Mutating a minibinder against a DUF4440 domain-containing protein

The surface this binder covers is a patch of the DUF4440 domain-containing protein from Croceibacterium, where a helix lies beside a stretch of strand and neighbouring loops. The helix offers proline, alanine, methionine and glutamine, the strand has a glycine and exposed leucines, and arginines add positive charge. The effects on binding described here may be plausible, but they and the structures behind them are computed, not measured.

Target sequence, possibly one domain of the full protein: MVGNTTNTAPAQLADATVLDAIETEMDRTAAGWNSGDMALFLSVYSPSRQTSFVTDKGLLRGVPAMEAMYRQAYDFDDAAKRGTLSFERLDFRPLGPSHALYIARYTVAVPGAQPVSGVTSLVWERYAEGWRIIADHSG

Starting binder, a helical minibinder of 69 residues: SIAYIIYAVYKMINENGFDDEYTEEELFDYALDFIEFVFGIPEGDLSDDFLEEIRELVERVMEERRRRQ

Modelled complex:
């Protein structure tokens, strides 16, 4: 590193680093879904029992309730019904040193059917182990 | 069916990683949220007898956890 004496914008570099970390977690959760690995899919969520998942059907709290929902309501172990998940980033906004908002369009493609798509709004918190989702509102 | 809903709640509270830090009251509330979310039945549409069955299920699961410690 050349000795940098300018007042560079460390916040812009830190924001890019946070975005890269969150994008890595988004890739990991998609890989979990796409391989039928429930633990990997849900590993990006905070283990706090206050972690929230909200849709038009209501509110679930905690990863165990989310896991039960995905196993019971979506036939998660059936690859033909589970489909292929991808994300497109729509917005990213740091909310301070330990929090960020990440908004993405998700698409689940099921062979022989029209893809299902919606928007997810995710609040991320910095944990010692990495960034984790503490609130997920998906439409 | 009612039996299927009871089975699904049992699986949710017993098999999906709820730790011993959850109270019976928390598990009961989470079970009601789960029933509404997954089966579309709000608490106000559940009979008192069914609510008691859910409460008894939660109590049984928690008692079984205590015996395993």
């Amino acid at each position: 590193m050349v000795g940098n004496t300018t007042n560079t914008a460390p916040a812009q570099l830190a924001d890019a680093t946070v975005l890269d970390a969150i994008e890595t977690e988004m890739d990991r959760t998609a890989a979990g879904w796409n391989s039928g690995d429930m633990a990997l899919f849900l590993s990006v969520y905070s283990p706090s029992r206050q972690t929230s998942f909200v849709t038009d059907k209501g509110l679930l709290r905690g990863v165990p309730a989310m896991e039960a929902m995905y196993r019971q309501a979506y036939d998660f172990d059936d690859a033909a019904k589970r489909g292929t998940l991808s994300f497109e980033r729509l917005d990213f906004r740091p909310l301070g040193p330990s929090h960020a908002l990440y908004i993405a369009r998700y698409t689940v493609a099921v062979p022989g059917a029209q893809p299902v798509s919606g928007v997810t709004s995710l609040v991320w918190e910095r944990y010692a182990e990495g960034w984790r989702i503490i609130a997920d509102h998906s439409g | 069916s009612i039996a299927y809903i009871i089975y699904a709640v049992y699986k949710m509270i017993n098999e999906n990683g709820f730790d011993d830090e959850y109270t019976e009251e928390e598990l009961f509330d989470y079970a009601l949220d789960f029933i509404e979310f997954v089966f579309g039945i709000p608490e106000g549409d559940l009979s008192d007898d069914f609510l008691e069955e859910i409460r008894e299920l939660v109590e049984r699961v928690m008692e079984e956890r205590r015996r395993r410690q």

Each step makes one mutation in the reference, which is the highest-ranking design so far and begins as the starting binder. A variant that ranks higher becomes the new reference; otherwise its mutation is dropped.

The first step changes tyrosine 4 to glutamate in the binder's first helix, where the tyrosine has no stable contact with the target. The mutation is predicted to boost binding, and it enters the reference. Glu4 just reaches the target's Gln72, and the binder's Val38 now packs against that glutamine too. A flexible carboxylate may suit this polar neighbour better than an aromatic ring does.

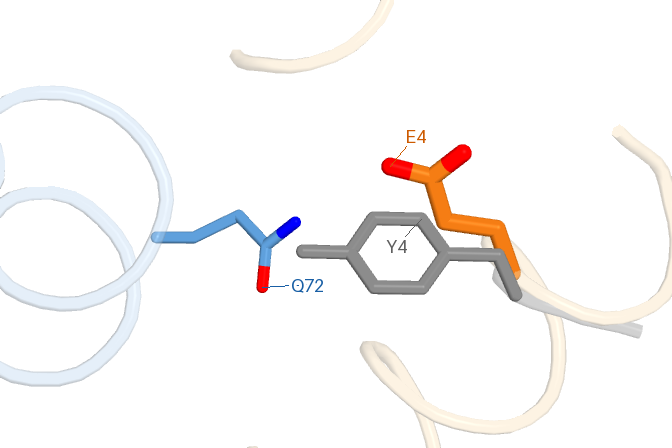
Tyrosine 4 to glutamate beside the target's Gln72, with the old side chain in gray, the new one in orange and target residues in blue. Here and below, any dashes link polar atoms that lie close in one sampled model; some don't hold up in repeat predictions, and the text doesn't count them.

Next comes glutamate 21 to leucine, in the loop after the first helix. The glutamate has a backbone hydrogen bond with the target's Arg49. This variant ranks lower, and no reliable pose emerges for it. Leucine has the same backbone groups, so the cost may come from losing a negative charge near the arginine or from altering the loop's shape.

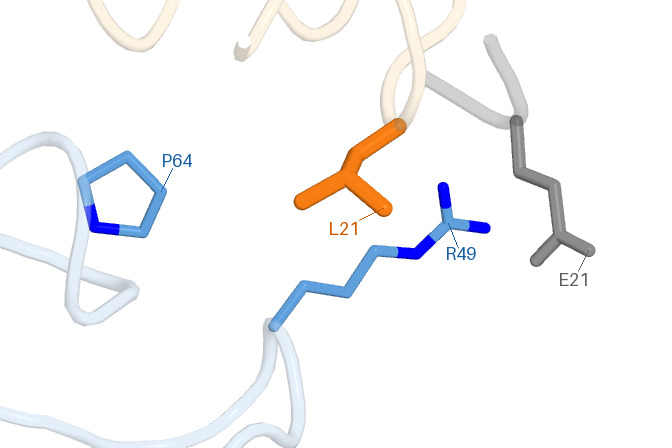
Glutamate 21 to leucine near the target's Arg49 and Pro64, with the variant laid onto the earlier pose.

In the binder's second helix, Asp33 forms a salt bridge with the target's Arg61. Changing aspartate 33 to tyrosine is predicted to diminish binding. The variant's placement is uncertain, but a large neutral ring cannot form that salt bridge and probably makes a poor substitute for a small acid here.

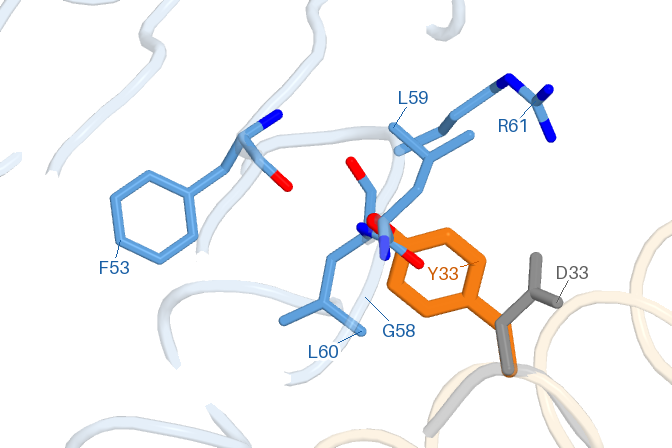
Aspartate 33 to tyrosine near the target's Leu59, Leu60 and Arg61, with the variant laid onto the earlier pose.

Phenylalanine 37 to valine alters the same helix, at a ring that lies across the target's Phe53, Thr55, Lys57, Gly58, Leu59, Leu60 and Met69. The variant ranks higher and becomes the reference. Val37 touches only Gly58 and Leu60. Elsewhere, the binder's Ala8 gains packing on Gln72, while its Asn16 leaves Pro64, its Tyr30 loses a hydrogen bond to the Arg49 backbone, and its Asp33 loses the salt bridge. A compact side chain may let the helix settle more comfortably against the strand, even though it touches less.

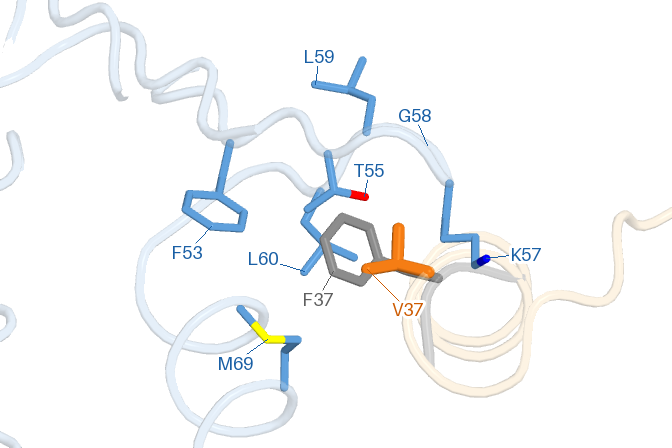
Phenylalanine 37 to valine among target residues including Phe53, Gly58, Leu60 and Met69.

Valine 9 to leucine enlarges a residue in the first helix that has no lasting contact with the target. Predicted binding diminishes. Leu9 makes no contact either, but the pose shifts: the binder's Ala8 and Lys11 let go of Gln72, Met12 moves from Ala68 to Ala65, Glu15 meets Pro64, and Asn16 bonds to the backbone of Arg61. The extra bulk may disturb how the binder's own helices fit together.

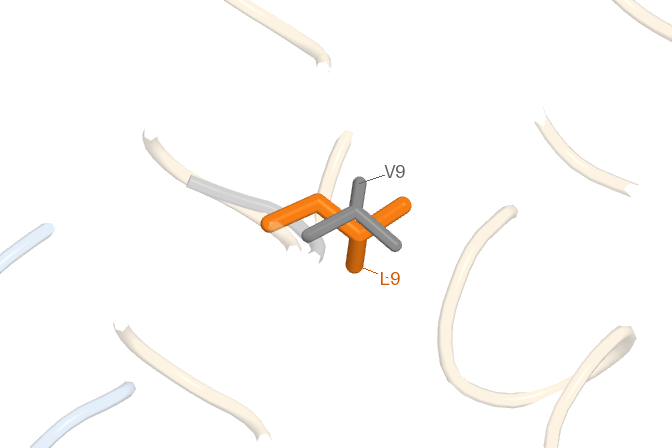
Valine 9 to leucine, with the old binder laid onto the new pose and no target residue close enough to draw.

The binder's third helix carries Val61, also out of steady contact with the target. With valine 61 changed to alanine, the design ranks far lower. The alanine remains clear of the target, yet the pose shifts, with the same gains and losses as in the previous step. Trimming this side chain may loosen the packing that holds the binding helices in place.

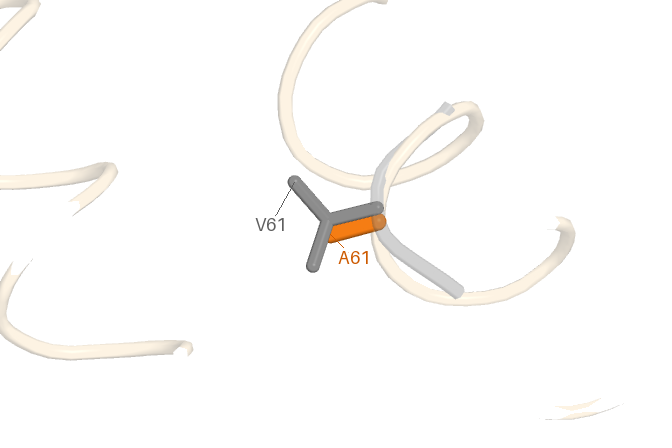
Valine 61 to alanine, with the old binder laid onto the new pose and no target residue close enough to draw.

Glutamate 36 to aspartate shortens a side chain on the second helix that only grazes the target's Lys57. This is predicted to diminish binding sharply, and the complex has no dependable pose. So light a contact hardly explains the result, though aspartate's shorter reach and weaker preference for helices could both contribute.

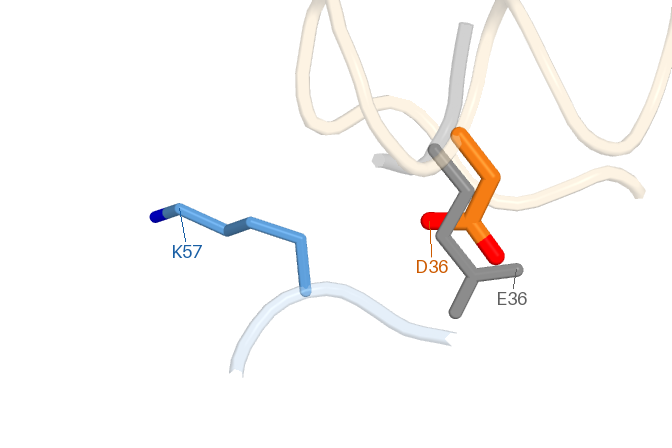
Aspartate 36 to glutamate's place, shown as the glutamate 36 to aspartate mutation beside the target's Lys57.

The following step changes aspartate 33 to serine. In the current reference, the aspartate merely brushes the target's Leu59 and Leu60. The variant ranks much lower. Ser33 brushes the same leucines, while the binder's Lys11 loses its hydrogen bond to Gln72 and its Asn16 regains Pro64. Both serine and tyrosine remove the negative charge, which suggests that an acid is useful near the target's Arg61 even without a steady salt bridge.

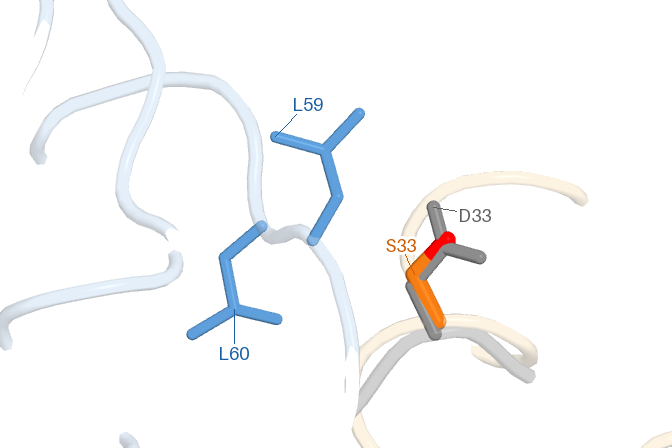
Aspartate 33 to serine beside the target's Leu59 and Leu60.

Asn16, in the binder's loop, rests on the target's Glu67 and Ala68 and hydrogen bonds to the Ala68 backbone. Changing asparagine 16 to histidine brings a steep fall in rank. The variant cannot be placed with confidence; perhaps the bulkier ring does not fit so near the target's helix.

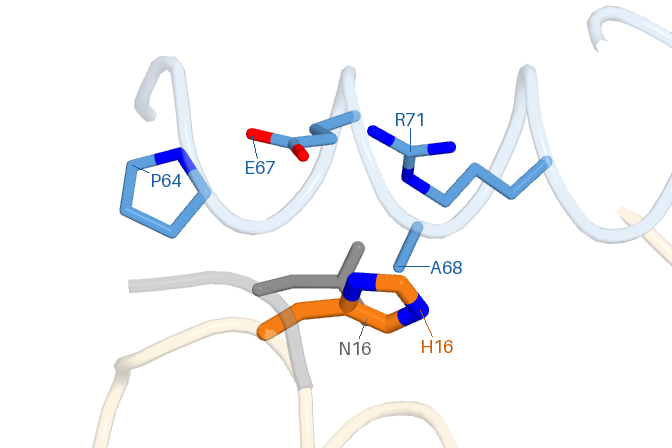
Asparagine 16 to histidine near the target's Pro64, Glu67, Ala68 and Arg71, with the variant laid onto the earlier pose.

Valine 37 to alanine trims the side chain lying on the target's Gly58 and Leu60. The result ranks lower than the reference. Ala37 keeps those contacts and adds a backbone hydrogen bond with Thr55, and the binder's Phe34 gains Leu60. However, its Ala8, Lys11 and Phe34 all lose Gln72. Too small a residue seems to let the binder lean toward the strand and away from the target's helix.

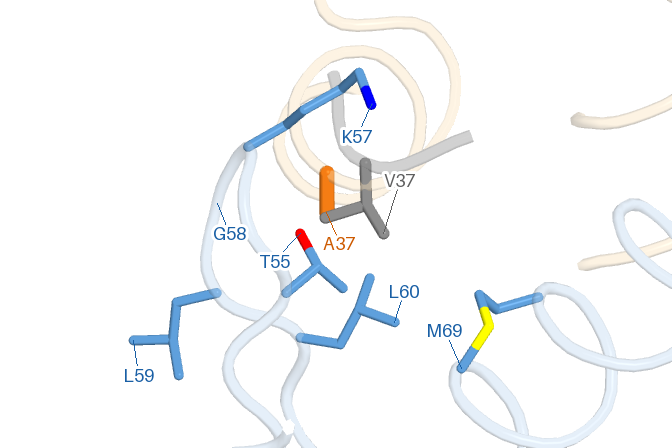
Valine 37 to alanine among target residues including Thr55, Gly58 and Leu60.

Back in the binder's loop, glutamate 15 to serine replaces a residue in faint contact with the target's Glu67. The mutation is predicted to boost binding greatly, and the reference takes it on. Ser15 lightly touches Pro64, the binder's Met12 adds packing on Ala65, and Glu4 takes over from Lys11 as the hydrogen-bond partner of Gln72. Removing a negative charge beside Glu67 probably relieves repulsion and lets the first helix seat better.

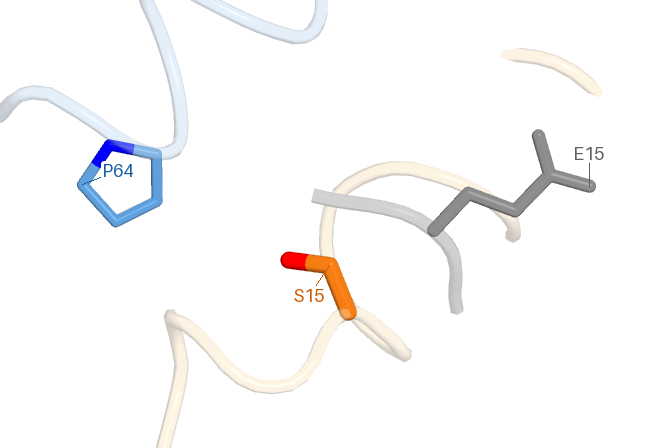
Glutamate 15 to serine beside the target's Pro64.

Met12, on the first helix, now covers the target's Ala65 and Ala68. Swapping methionine 12 to leucine leaves the design ranked far lower. Leu12 touches the same alanines, but the binder's Phe18 loses Ala65. An unbranched, flexible chain may fit this shallow surface in a way that branched leucine cannot without displacing a neighbour.

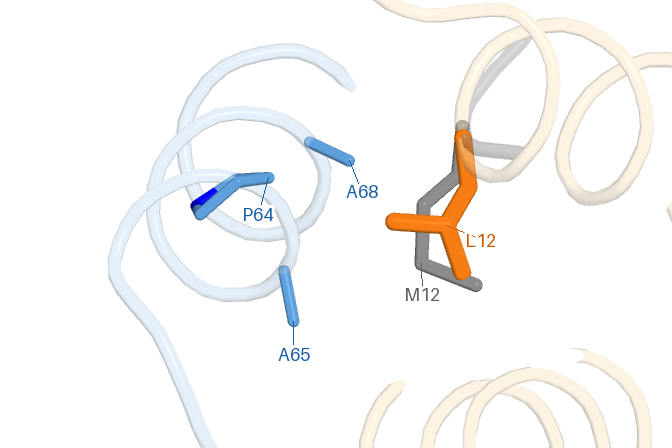
Methionine 12 to leucine against the target's Pro64, Ala65 and Ala68.

Asparagine 16 to alanine revisits a loop residue that, in the present reference, no longer holds any steady target contact. The rank is essentially unchanged, so the asparagine stays. Ala16 also makes no contact, and the hydrogen bond to Gln72 passes from the binder's Glu4 back to Lys11. This position may tolerate a small residue better than a bulky one, although histidine was tried in a different reference.

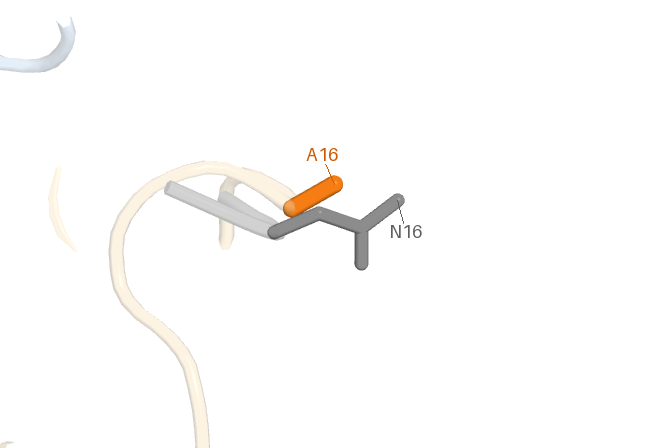
Asparagine 16 to alanine, with no target residue close enough to draw.

Valine 37 to isoleucine adds a carbon to a side chain that now packs against the target's Gly58, Leu59 and Leu60. A large drop in binding is predicted. Ile37 keeps those contacts and extends to Lys57 and Met69, both of which phenylalanine also reached. Since valine has outranked phenylalanine, alanine and isoleucine, the site appears to have a narrow size preference, with larger residues perhaps propping the helix away from its best position.

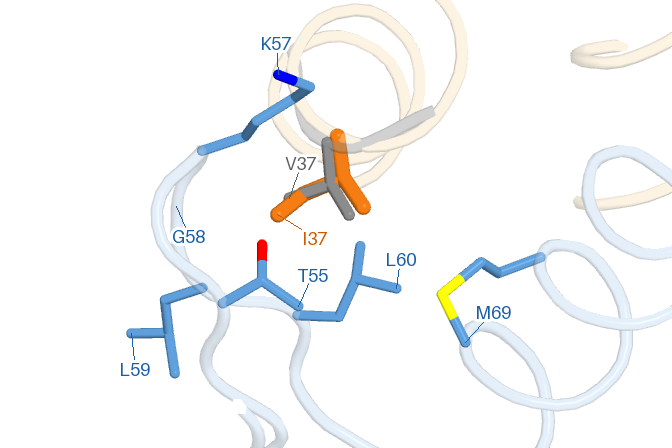
Valine 37 to isoleucine among target residues including Lys57, Gly58, Leu59, Leu60 and Met69.

On the second helix, Glu26 makes a salt bridge with the target's Arg49. Glutamate 26 to glutamine, which keeps the shape and removes the charge, ranks much lower. Gln26 hardly meets the arginine, and a regained backbone hydrogen bond between the binder's Glu21 and Arg49 does not compensate. The charge itself is probably what matters.

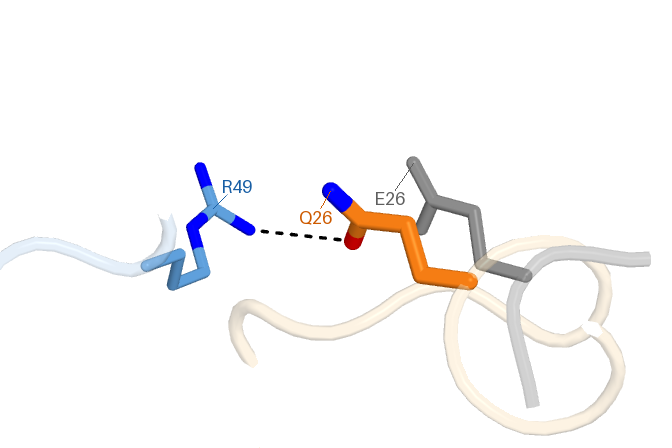
Glutamate 26 to glutamine beside the target's Arg49.

Tyrosine 22 to glutamine changes a binder loop residue that packs against the same arginine. Predicted binding is greatly diminished, and no trustworthy pose results. An aromatic ring gives arginine a broad, electron-rich face to lie on, which glutamine probably cannot replace.

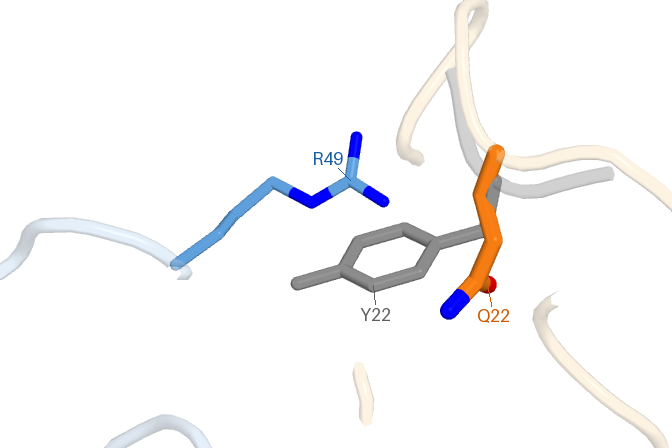
Tyrosine 22 to glutamine near the target's Arg49, with the variant laid onto the earlier pose.

Phe34 projects from the second helix onto the target's Ala68, Met69 and Gln72. Changing phenylalanine 34 to tryptophan sends the design well down the ranking. Trp34 retains those contacts, adds Leu60 and Ala65, and hydrogen bonds to the Ala65 backbone. Meanwhile the binder's Met12 loses Ala65 and its Glu4 loses the bond to Gln72. The larger ring seems to make its gains by crowding out the first helix.

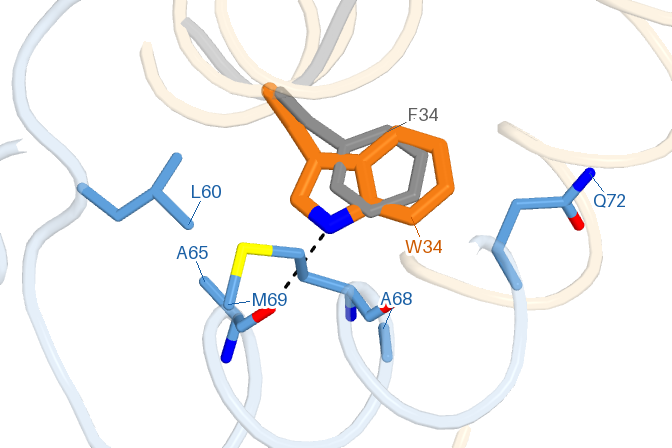
Phenylalanine 34 to tryptophan against the target's Leu60, Ala65, Ala68, Met69 and Gln72.

Glutamate 4 to serine shortens the side chain that hydrogen bonds to the target's Gln72. The mutation is predicted to diminish binding substantially. Ser4 has no stable contact, and the binder's Glu21 and Tyr30 gain backbone-mediated hydrogen bonds with Arg49 that do not make up the loss. Neither serine nor tyrosine engages Gln72, so glutamate's combination of reach and a carboxylate is the likely advantage.

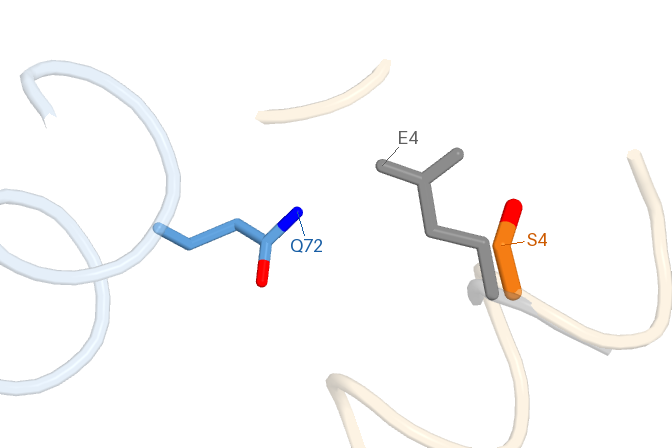
Glutamate 4 to serine beside the target's Gln72.

Phenylalanine 18 to valine shrinks a loop residue that covers the target's Pro64 and Ala65. This variant ranks far below the reference. Val18 keeps only Pro64. The binder's Met12 also reaches that proline and its Tyr30 bonds to the backbones of Arg61 and Ala65, but its Ala8 loses Gln72 and its Phe34 loses Met69. The ring probably fills a space that keeps the surrounding contacts aligned.

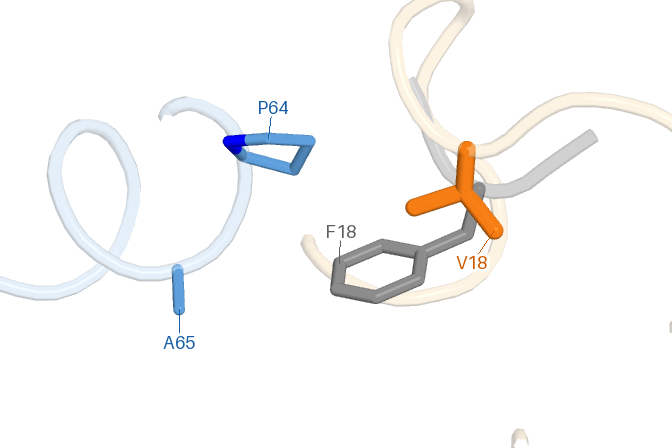
Phenylalanine 18 to valine against the target's Pro64 and Ala65.

The best design overall carries tyrosine 4 to glutamate, glutamate 15 to serine and phenylalanine 37 to valine. It ranks far higher than the starting binder, and its interface is predicted with confidence.

Final sequence: SIAEIIYAVYKMINSNGFDDEYTEEELFDYALDFIEVVFGIPEGDLSDDFLEEIRELVERVMEERRRRQ

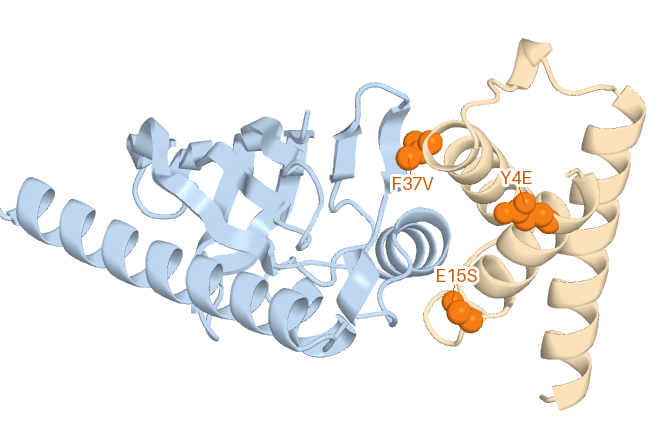
The whole final complex, with the target in pale blue, the binder in pale orange and the side chains that differ from the start as orange spheres.

Against the target's helix, the predictions favor closely fitted nonpolar side chains: flexible Met12 on Ala65 and Ala68, aromatic Phe18 on Pro64 and Ala65, and Phe34 on Ala68, Met69 and Gln72. The target's Gln72 is a hub, with the binder's Ala8, Val38 and Phe39 packed around it and Glu4 supplying a hydrogen bond. On the strand, valine is the preferred size at binder position 37, over Gly58, Leu59 and Leu60.

For the target's arginines, the predictions favor acids and aromatic rings, with the binder's Glu26 and Tyr22 at Arg49, its Tyr30 on Arg61, and its Glu21, Asp33 and Glu36 left in place. Near the target's Glu67, they prefer a small neutral serine at position 15 to another acid. They disfavor extra bulk at binder positions 16, 34 and 37, even where it adds contacts, and they warn against resizing Val9 or Val61, which appear to support the pose without touching the target.